The target is region 4 of Sigma-70 from Actinomycetes.

Target sequence: MLSGMTALEDLQKLAERVREASQALETLRQQRDALIRDVRRSTDHTVPEIAEAAGVSQATVKTVVRGVR

Starting antibody Fv, numbered sequentially along each chain: VH: QITLKESGPTLVKPTQTLTLTCTFSGFSLGAGYVPISWIRQPPGKALEWLASITGADEKRYNPSLKSRLTVTKDTSKNQVVLTMTNMDPVDTATYYCARVLEGNLDYWGQGTLVTVSS VL: DIQMTQSPSSLSTSVGDRVTITCRASQDVSDDLAWYQQKPGKAPKLLIYDATSLQSGVASRFSGSGSGTDFTFTISSLQPEDVATYFCQQTYNRNPTFGQGTKLEIK

Predicted starting complex, target first:
Amino acid sequence: MLSGMTALEDLQKLAERVREASQALETLRQQRDALIRDVRRSTDHTVPEIAEAAGVSQATVKTVVRGVR
Amino acid sequence: QITLKESGPTLVKPTQTLTLTCTFSGFSLGAGYVPISWIRQPPGKALEWLASITGADEKRYNPSLKSRLTVTKDTSKNQVVLTMTNMDPVDTATYYCARVLEGNLDYWGQGTLVTVSS
Amino acid sequence: DIQMTQSPSSLSTSVGDRVTITCRASQDVSDDLAWYQQKPGKAPKLLIYDATSLQSGVASRFSGSGSGTDFTFTISSLQPEDVATYFCQQTYNRNPTFGQGTKLEIK
Repeated sequence: MLSGMTALEDLQKLAERVREASQALETLRQQRDALIRDVRRSTDHTVPEIAEAAGVSQATVKTVVRGVR
Repeated sequence: QITLKESGPTLVKPTQTLTLTCTFSGFSLGAGYVPISWIRQPPGKALEWLASITGADEKRYNPSLKSRLTVTKDTSKNQVVLTMTNMDPVDTATYYCARVLEGNLDYWGQGTLVTVSS
Repeated sequence: DIQMTQSPSSLSTSVGDRVTITCRASQDVSDDLAWYQQKPGKAPKLLIYDATSLQSGVASRFSGSGSGTDFTFTISSLQPEDVATYFCQQTYNRNPTFGQGTKLEIK
């Protein structure tokens, strides 16, 4: 059971952890998308192969690649 | 300016090995750069993809011809080399190299006709 | 292997006419399809990629449509310099295959 001041401090710490996790997720998504583009340009791998490796739909691969054209 | 040019023998006897060189300029075949493909076209017939190679030395071959094909590169000379063993008259064709960009062949060499006959 | 079948095999029309060429894939290739022009004695030239996108420097009278298995290539108004053979190519799988070609001539 938390005191009022300790409970508010615990809530603030958890909110910061959520924000940090959200930022980390966004960074990883950007890194994944950059690697999708690199693989598409620097290898002979097909859109289906890239989608399977990246764990995304073929439509997502096309959106990522075409958005840089 | 992006260019590619095929060179090699124009006449080969049956059973011999064909070696063709693609020399290119205006882009680099270092790690992380676009692939080069080899394509052939028998006179009056459809194009047939043969092989590709990347700057990272990843290679891909037409499965119906894989046992006869080898592709290599020399990045210092901006060259890709195709070797095809056990040539037969049915292999008479114009041979092209081309740059691959996102699956598409956006720049082609002029092609070289290779005739296989006795 | 994915077989690409073009129709018609040849076509003879007049300058200014609309030209339509079709390409059918033996299985779904999404929109991973290109169209090439090959003039006599020359290497192919990329015209259309991703089924509908016009390659840089290509005249706007050329267009492509379709997805999946059925694709169409169109010349809105035929010009004398368009005499050529036209090929489709799927780039969907590891063995990118070409259609057999359509020879276009002027009457």

All structures and binding changes reported here are computational predictions, not experimental observations.

## Light-chain D50Y

The D50Y substitution is predicted to reduce affinity for the target. In the parent sequence, Asp50 of CDR-L2 lies against target Arg66 and forms salt bridges with both Arg66 and Arg69. The variant cannot be placed reliably, but a bulky, neutral ring is probably a poor substitute for a carboxylate between these arginines. Asp50 is retained.

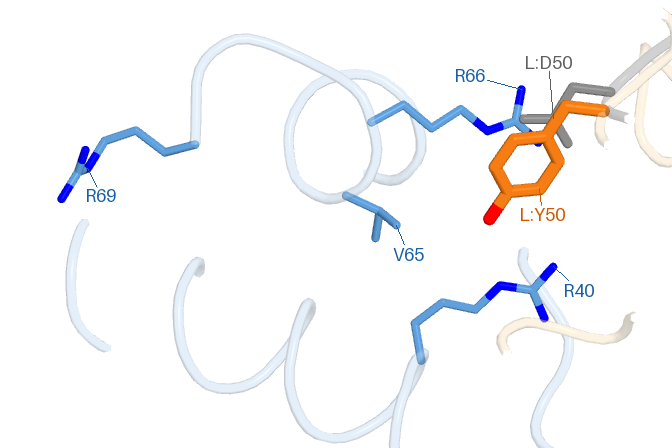
Light-chain D50Y with target Arg40, Val65, Arg66 and Arg69, showing the old side chain in gray, the new one in orange and target residues in blue. Here and below, any dashes link polar atoms that lie close in one sampled model; the description keeps to bonds found in a majority of the models.

## Heavy-chain L101D/E102N

Against the parent sequence, L101D/E102N likely loses on predicted binding. In CDR-H3, Leu101 only grazes target Arg41, whereas Glu102 packs against target Arg40, makes a backbone hydrogen bond to it, and pairs with Arg41 and Arg69. The new contacts are uncertain. An acid at position 101 may not replace the one lost at 102, although the two effects cannot be separated. Neither mutation is kept.

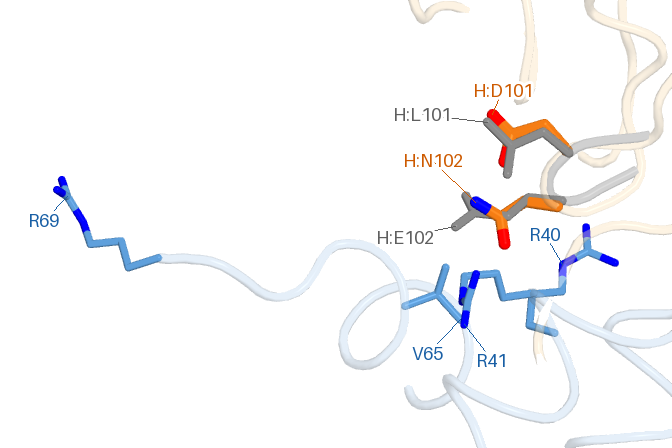
Heavy-chain L101D/E102N with target Arg40, Arg41, Val65 and Arg69.

## Heavy-chain R60G

Benchmarked against the parent sequence, the R60G variant ranks lower for computed binding. Arg60 of CDR-H2 rests on target Asp44, forms salt bridges with Asp44 and Glu49, and hydrogen-bonds to His45. No dependable structure emerges for the variant, but glycine has no side chain to reach this acidic patch, which plausibly explains the loss. Arg60 stays.

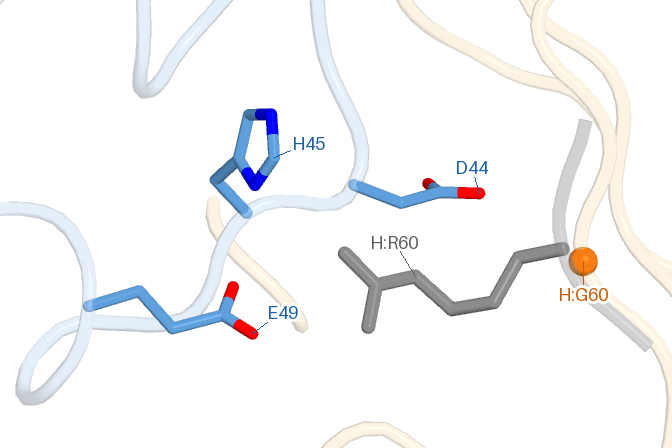
Heavy-chain R60G with target Asp44, His45 and Glu49.

## Heavy-chain G103P

In the G103P variant, modelled recognition of the target is poorer. Gly103 of CDR-H3 has only marginal contact with target Arg40, and the proline's placement is unresolved, so contacts do not explain the result. Proline may restrict the backbone that positions the neighbouring heavy-chain Glu102. The mutation is dropped.

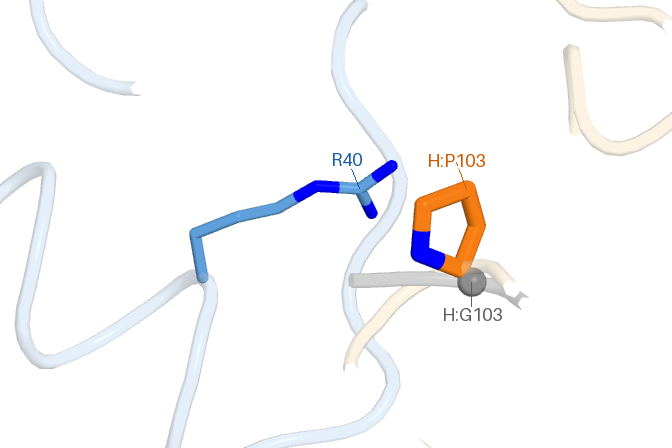
Heavy-chain G103P overlaid on the parent pose, with target Arg40.

## Heavy-chain E102R

The main point about E102R is that it is expected to weaken the interaction with the target. It reverses the charge of the CDR-H3 residue that pairs with target Arg41 and Arg69. The variant's geometry is uncertain, but repulsion from this basic cluster is a reasonable inference. The parent sequence keeps Glu102.

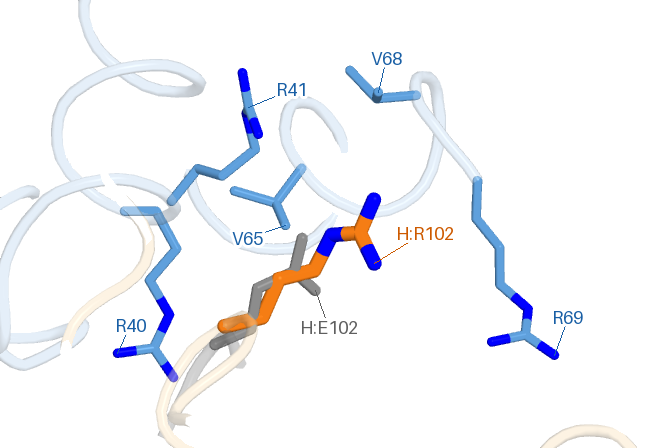
Heavy-chain E102R with target Arg40, Arg41, Val65, Val68 and Arg69.

## Heavy-chain P35Y

The P35Y substitution lowers predicted affinity for the target. Pro35 of CDR-H1 sits against Thr43 and Asp44 in a target loop, while the tyrosine's contacts cannot be assigned with confidence. The fit may depend on proline's compact ring and constrained backbone, neither of which tyrosine provides. The variant is set aside.

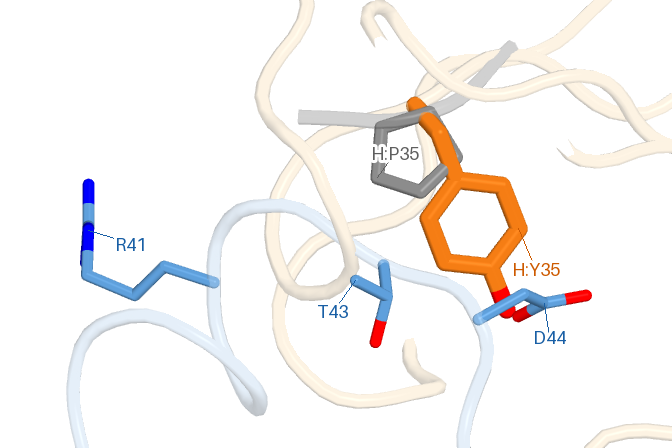
Heavy-chain P35Y overlaid on the parent pose, with target Arg41, Thr43 and Asp44.

## Heavy-chain S52T/light-chain Y92M

Compared with the parent sequence, S52T/Y92M likely loses on modelled binding. Heavy-chain Ser52 (CDR-H2) hydrogen-bonds to target Asp44, and light-chain Tyr92 (CDR-L3) packs against target Pro48 and hydrogen-bonds to target Gln58. The variant has no well-defined binding mode. Threonine keeps a hydroxyl but adds a methyl group, and methionine lacks tyrosine's ring and hydroxyl. Either change could be responsible, and neither is adopted.

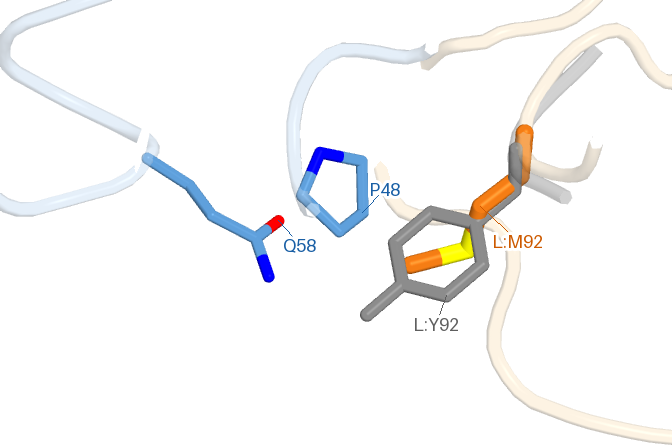
Light-chain Y92M with target Pro48 and Gln58.

## Light-chain D31E

The D31E variant ranks below the parent sequence for predicted binding. Asp31 of CDR-L1 lies against target Lys62 and forms salt bridges with Lys62 and Arg66. The glutamate's contacts are undetermined. Because the charge is conserved, the result suggests that an extra methylene puts the carboxylate in a less suitable place. Asp31 is retained.

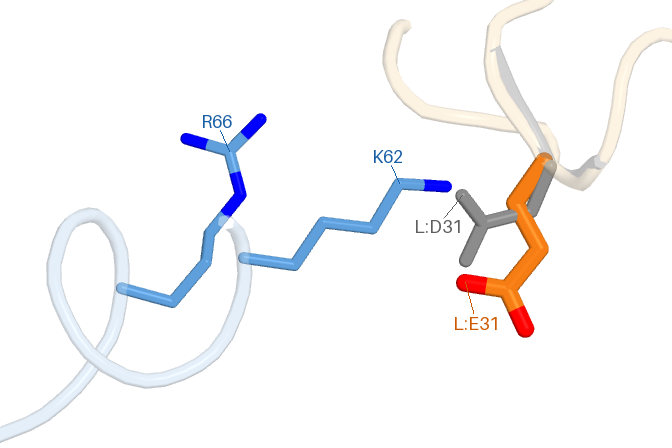
Light-chain D31E with target Lys62 and Arg66.

## Heavy-chain E102R/light-chain R94A

In the E102R/R94A variant, recognition of the target is predicted to be poorer. Heavy-chain Glu102 pairs with target Arg41 and Arg69 in the parent, while light-chain Arg94 (CDR-L3) packs against target Glu49 and forms a salt bridge with it. No reliable complex is obtained, but both mutations presumably reduce charge complementarity. Since E102R is unfavorable alone, the contribution of R94A is unknown. Both are discarded.

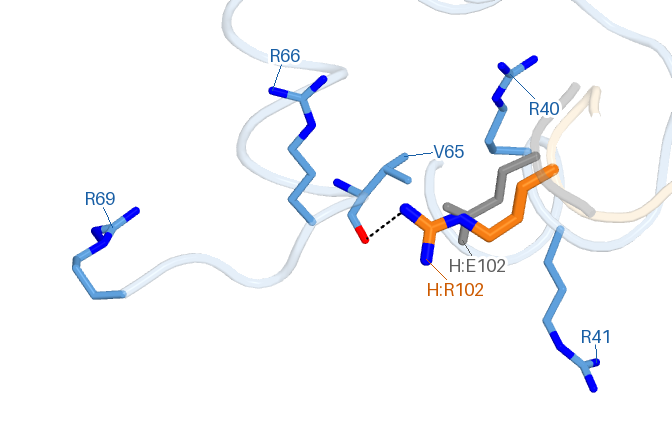
Heavy-chain E102R with target Arg40, Arg41, Val65, Arg66 and Arg69.

## Light-chain R94H

The key result for R94H is that it weakens the computed interaction with the target. The histidine cannot be positioned with confidence. It is shorter than arginine and mostly uncharged at neutral pH, so it probably cannot sustain the salt bridge to target Glu49. Arg94 stays in the parent sequence.

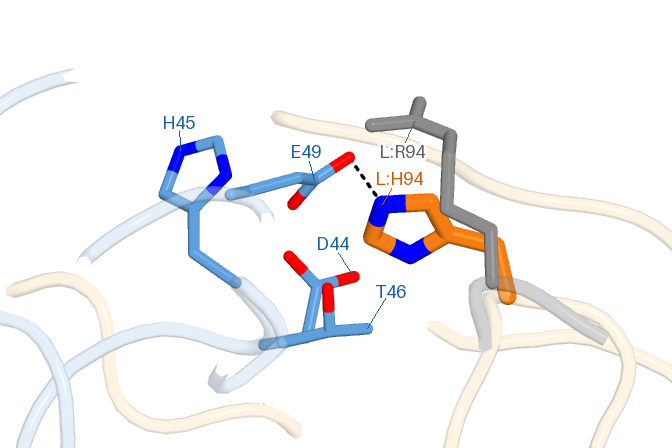
Light-chain R94H with target Asp44, His45, Thr46 and Glu49.

## Heavy-chain S52G

The S52G substitution is expected to reduce affinity for the target. The parent serine hydrogen-bonds to target Asp44, whereas glycine has no hydroxyl and allows more backbone movement. Although the resulting arrangement is unclear, a small hydrogen-bond donor appears useful beside this aspartate. Ser52 is kept.

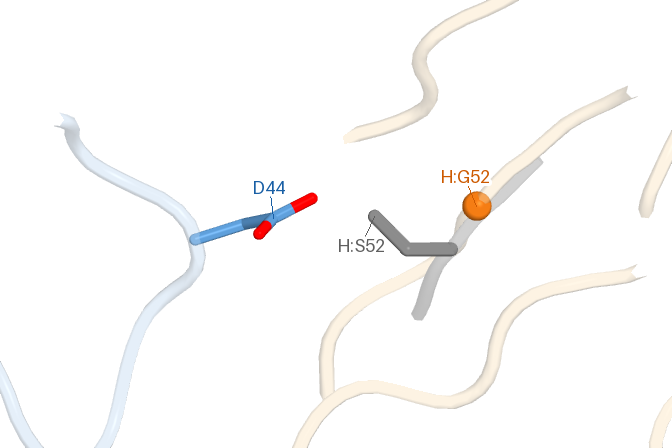
Heavy-chain S52G with target Asp44.

## Heavy-chain P35Q

Against the parent sequence, P35Q likely loses on computed binding. Glutamine could in principle hydrogen-bond to target Thr43 or Asp44, where the proline rests, but no trustworthy pose supports this. As with tyrosine, losing the rigid proline ring may outweigh the offer of a polar group. The mutation is not carried forward.

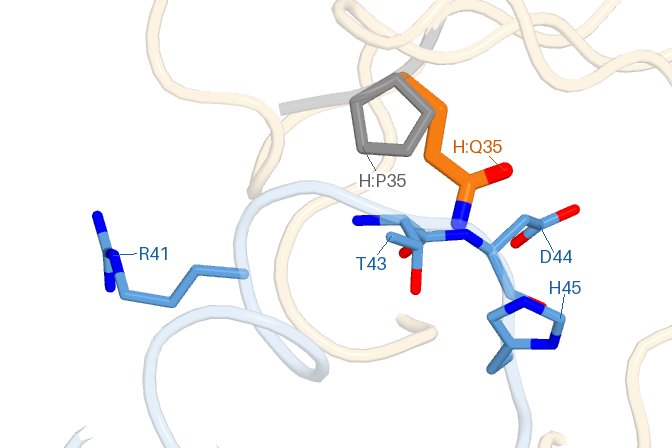
Heavy-chain P35Q overlaid on the parent pose, with target Arg41, Thr43, Asp44 and His45.

## Heavy-chain P35A

Benchmarked against the parent sequence, the P35A variant ranks lower for predicted binding. Whether alanine still reaches target Thr43 and Asp44 is unresolved. Small, polar and aromatic replacements all fare worse, so excess bulk is not a sufficient explanation, and proline's particular shape or backbone constraint probably matters. Pro35 remains.

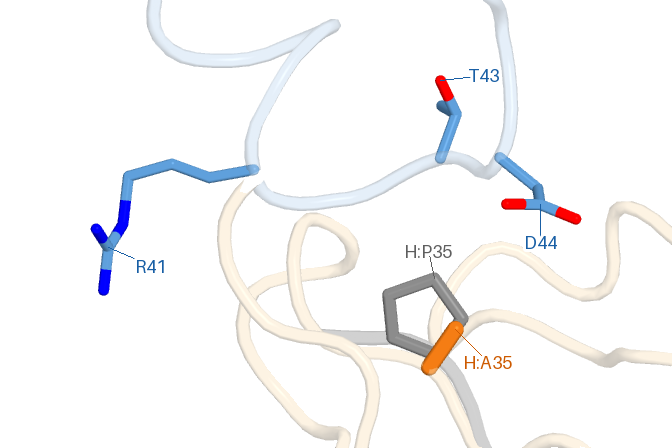
Heavy-chain P35A overlaid on the parent pose, with target Arg41, Thr43 and Asp44.

## Heavy-chain Y33D

In the Y33D variant, predicted recognition of the target is far better. At this CDR-H1 position, tyrosine and aspartate alike only skim target Arg41 and Ser42, but the adjacent heavy-chain Val34 now packs against Arg41. The contacts of residue 33 itself do not explain so large a gain. A smaller, acidic side chain may let the loop settle closer while complementing the nearby target arginines. Y33D enters the parent sequence.

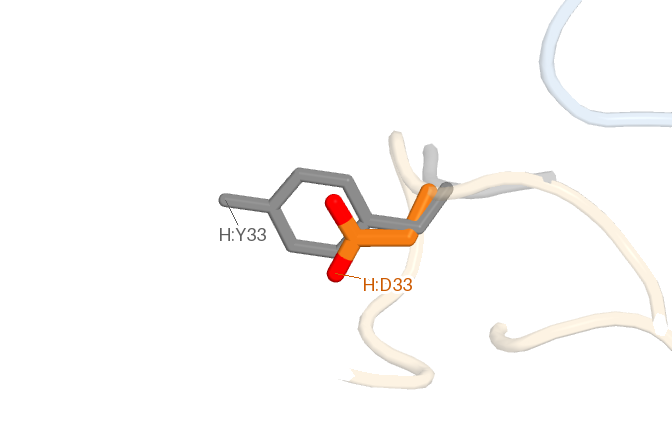
Heavy-chain Y33D, with no target residue close enough to be drawn.

## Light-chain S30N

The main point about S30N is that it leaves the predicted strength of the interaction about the same. Ser30 of CDR-L1 hydrogen-bonds to target Lys62, whereas Asn30 bonds to target Gln58, and light-chain Tyr92 loses its own hydrogen bond to that glutamine. Elsewhere, heavy-chain Gly32 gains a backbone hydrogen bond to target Arg41, and light-chain Asp32 and Asp50 come to rest against target Val47 and Lys62, respectively. The gains and losses appear to cancel, and S30N is not kept.

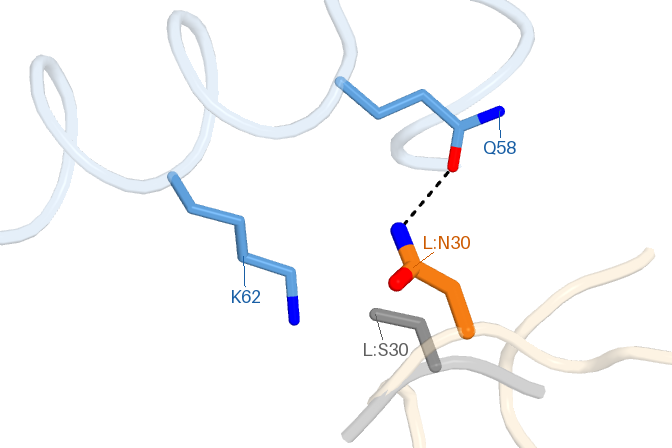
Light-chain S30N with target Gln58 and Lys62.

## Heavy-chain V34P/light-chain S30D

The V34P/S30D double substitution enhances predicted affinity for the target. Heavy-chain Pro34 preserves the valine's packing against target Arg41, and heavy-chain Gly32 gains a backbone hydrogen bond to the same arginine. Light-chain Asp30 replaces the serine's hydrogen bond to target Lys62 with a salt bridge. A stiffer CDR-H1 and a more acidic CDR-L1 could each help, but neither mutation is tested alone. Both join Y33D in the parent sequence.

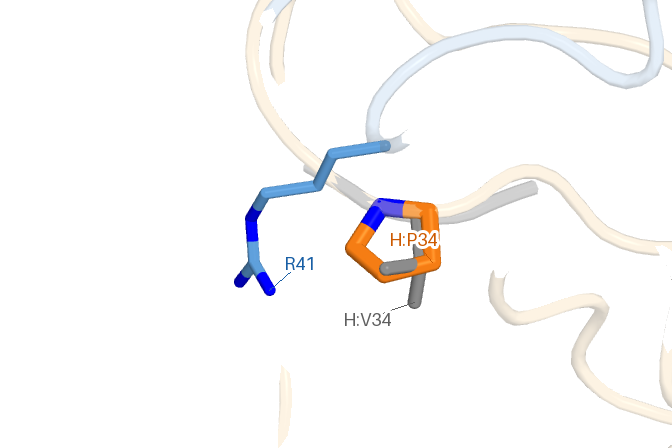
Heavy-chain V34P with target Arg41.

## Light-chain D30E

Against the parent sequence, D30E likely ties on modelled binding. Glu30 keeps the salt bridge to target Lys62 and adds packing against target Gln58, with no evident net benefit. Unlike light-chain position 31, this site seems to accommodate an acid of either length. Asp30 is retained.

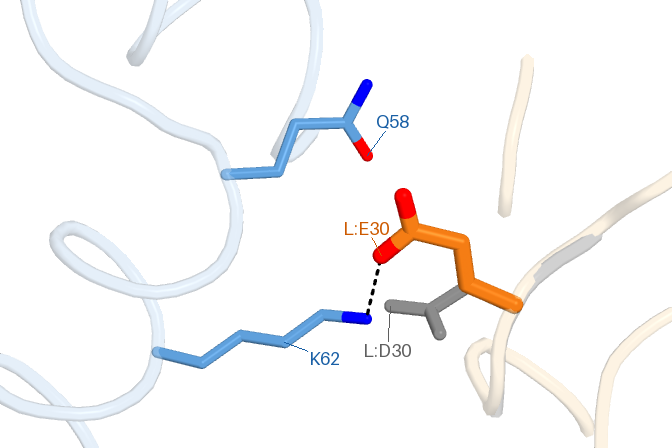
Light-chain D30E with target Gln58 and Lys62.

## Light-chain N93S

Benchmarked against the parent sequence, the N93S variant ranks higher for predicted binding. Both asparagine and serine at this CDR-L3 position make only glancing contact with target Thr46, so local contacts do not account for the gain. Heavy-chain Ser52 now also packs against target Asp44, which suggests that the smaller residue may permit a subtle adjustment along this target loop. N93S is carried forward.

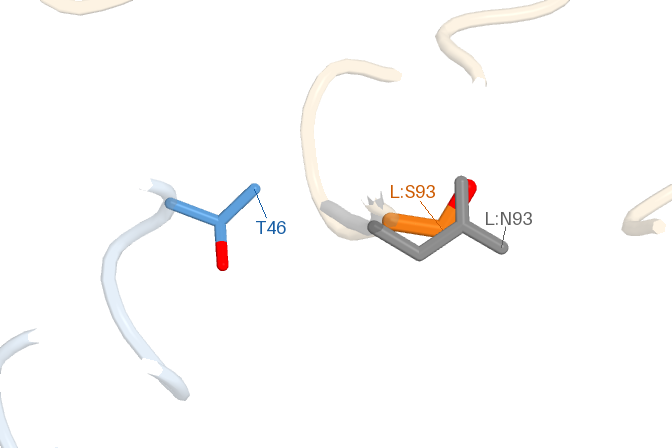
Light-chain N93S with target Thr46.

## Final design and target preferences

The best design carries heavy-chain Y33D/V34P and light-chain S30D/N93S. It ranks far above the starting design for predicted binding, and its interface is modelled with moderate confidence.

Final sequence: VH: QITLKESGPTLVKPTQTLTLTCTFSGFSLGAGDPPISWIRQPPGKALEWLASITGADEKRYNPSLKSRLTVTKDTSKNQVVLTMTNMDPVDTATYYCARVLEGNLDYWGQGTLVTVSS VL: DIQMTQSPSSLSTSVGDRVTITCRASQDVDDDLAWYQQKPGKAPKLLIYDATSLQSGVASRFSGSGSGTDFTFTISSLQPEDVATYFCQQTYSRNPTFGQGTKLEIK

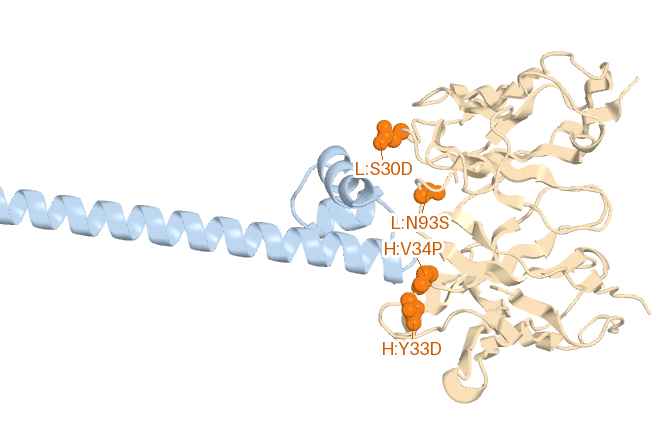
The whole final complex, with the target in pale blue, the binder in pale orange and side chains that differ from the start as orange spheres.

The predictions favor acidic side chains opposite the target's basic residues. Light-chain Asp30, Asp31 and Asp32 gather around target Lys62, and Asp31 also reaches Arg66. Light-chain Asp50 bridges target Arg66 and Arg69, while heavy-chain Glu102 engages target Arg40 and Arg69. Either acid suits light-chain position 30, but position 31 prefers aspartate to glutamate.

Around the target's acidic residues, arginines and a small hydroxyl are favored. Light-chain Arg94 pairs with target Glu49, and heavy-chain Ser52 hydrogen-bonds to target Asp44. In the final model, heavy-chain Arg60 packs against Asp44 and bonds to its backbone in place of the initial salt bridges.

Close packing comes from heavy-chain Pro34 and Pro35 along target Arg41 to Asp44, and from light-chain Tyr92 and Tyr49 against target Pro48 and Arg69, respectively. At the margins, the predictions prefer the smaller aspartate at heavy-chain position 33 and serine at light-chain position 93. They argue against removing or reversing the complementary charges, replacing heavy-chain Pro35, stripping the side chain from heavy-chain Ser52, or putting proline in place of heavy-chain Gly103.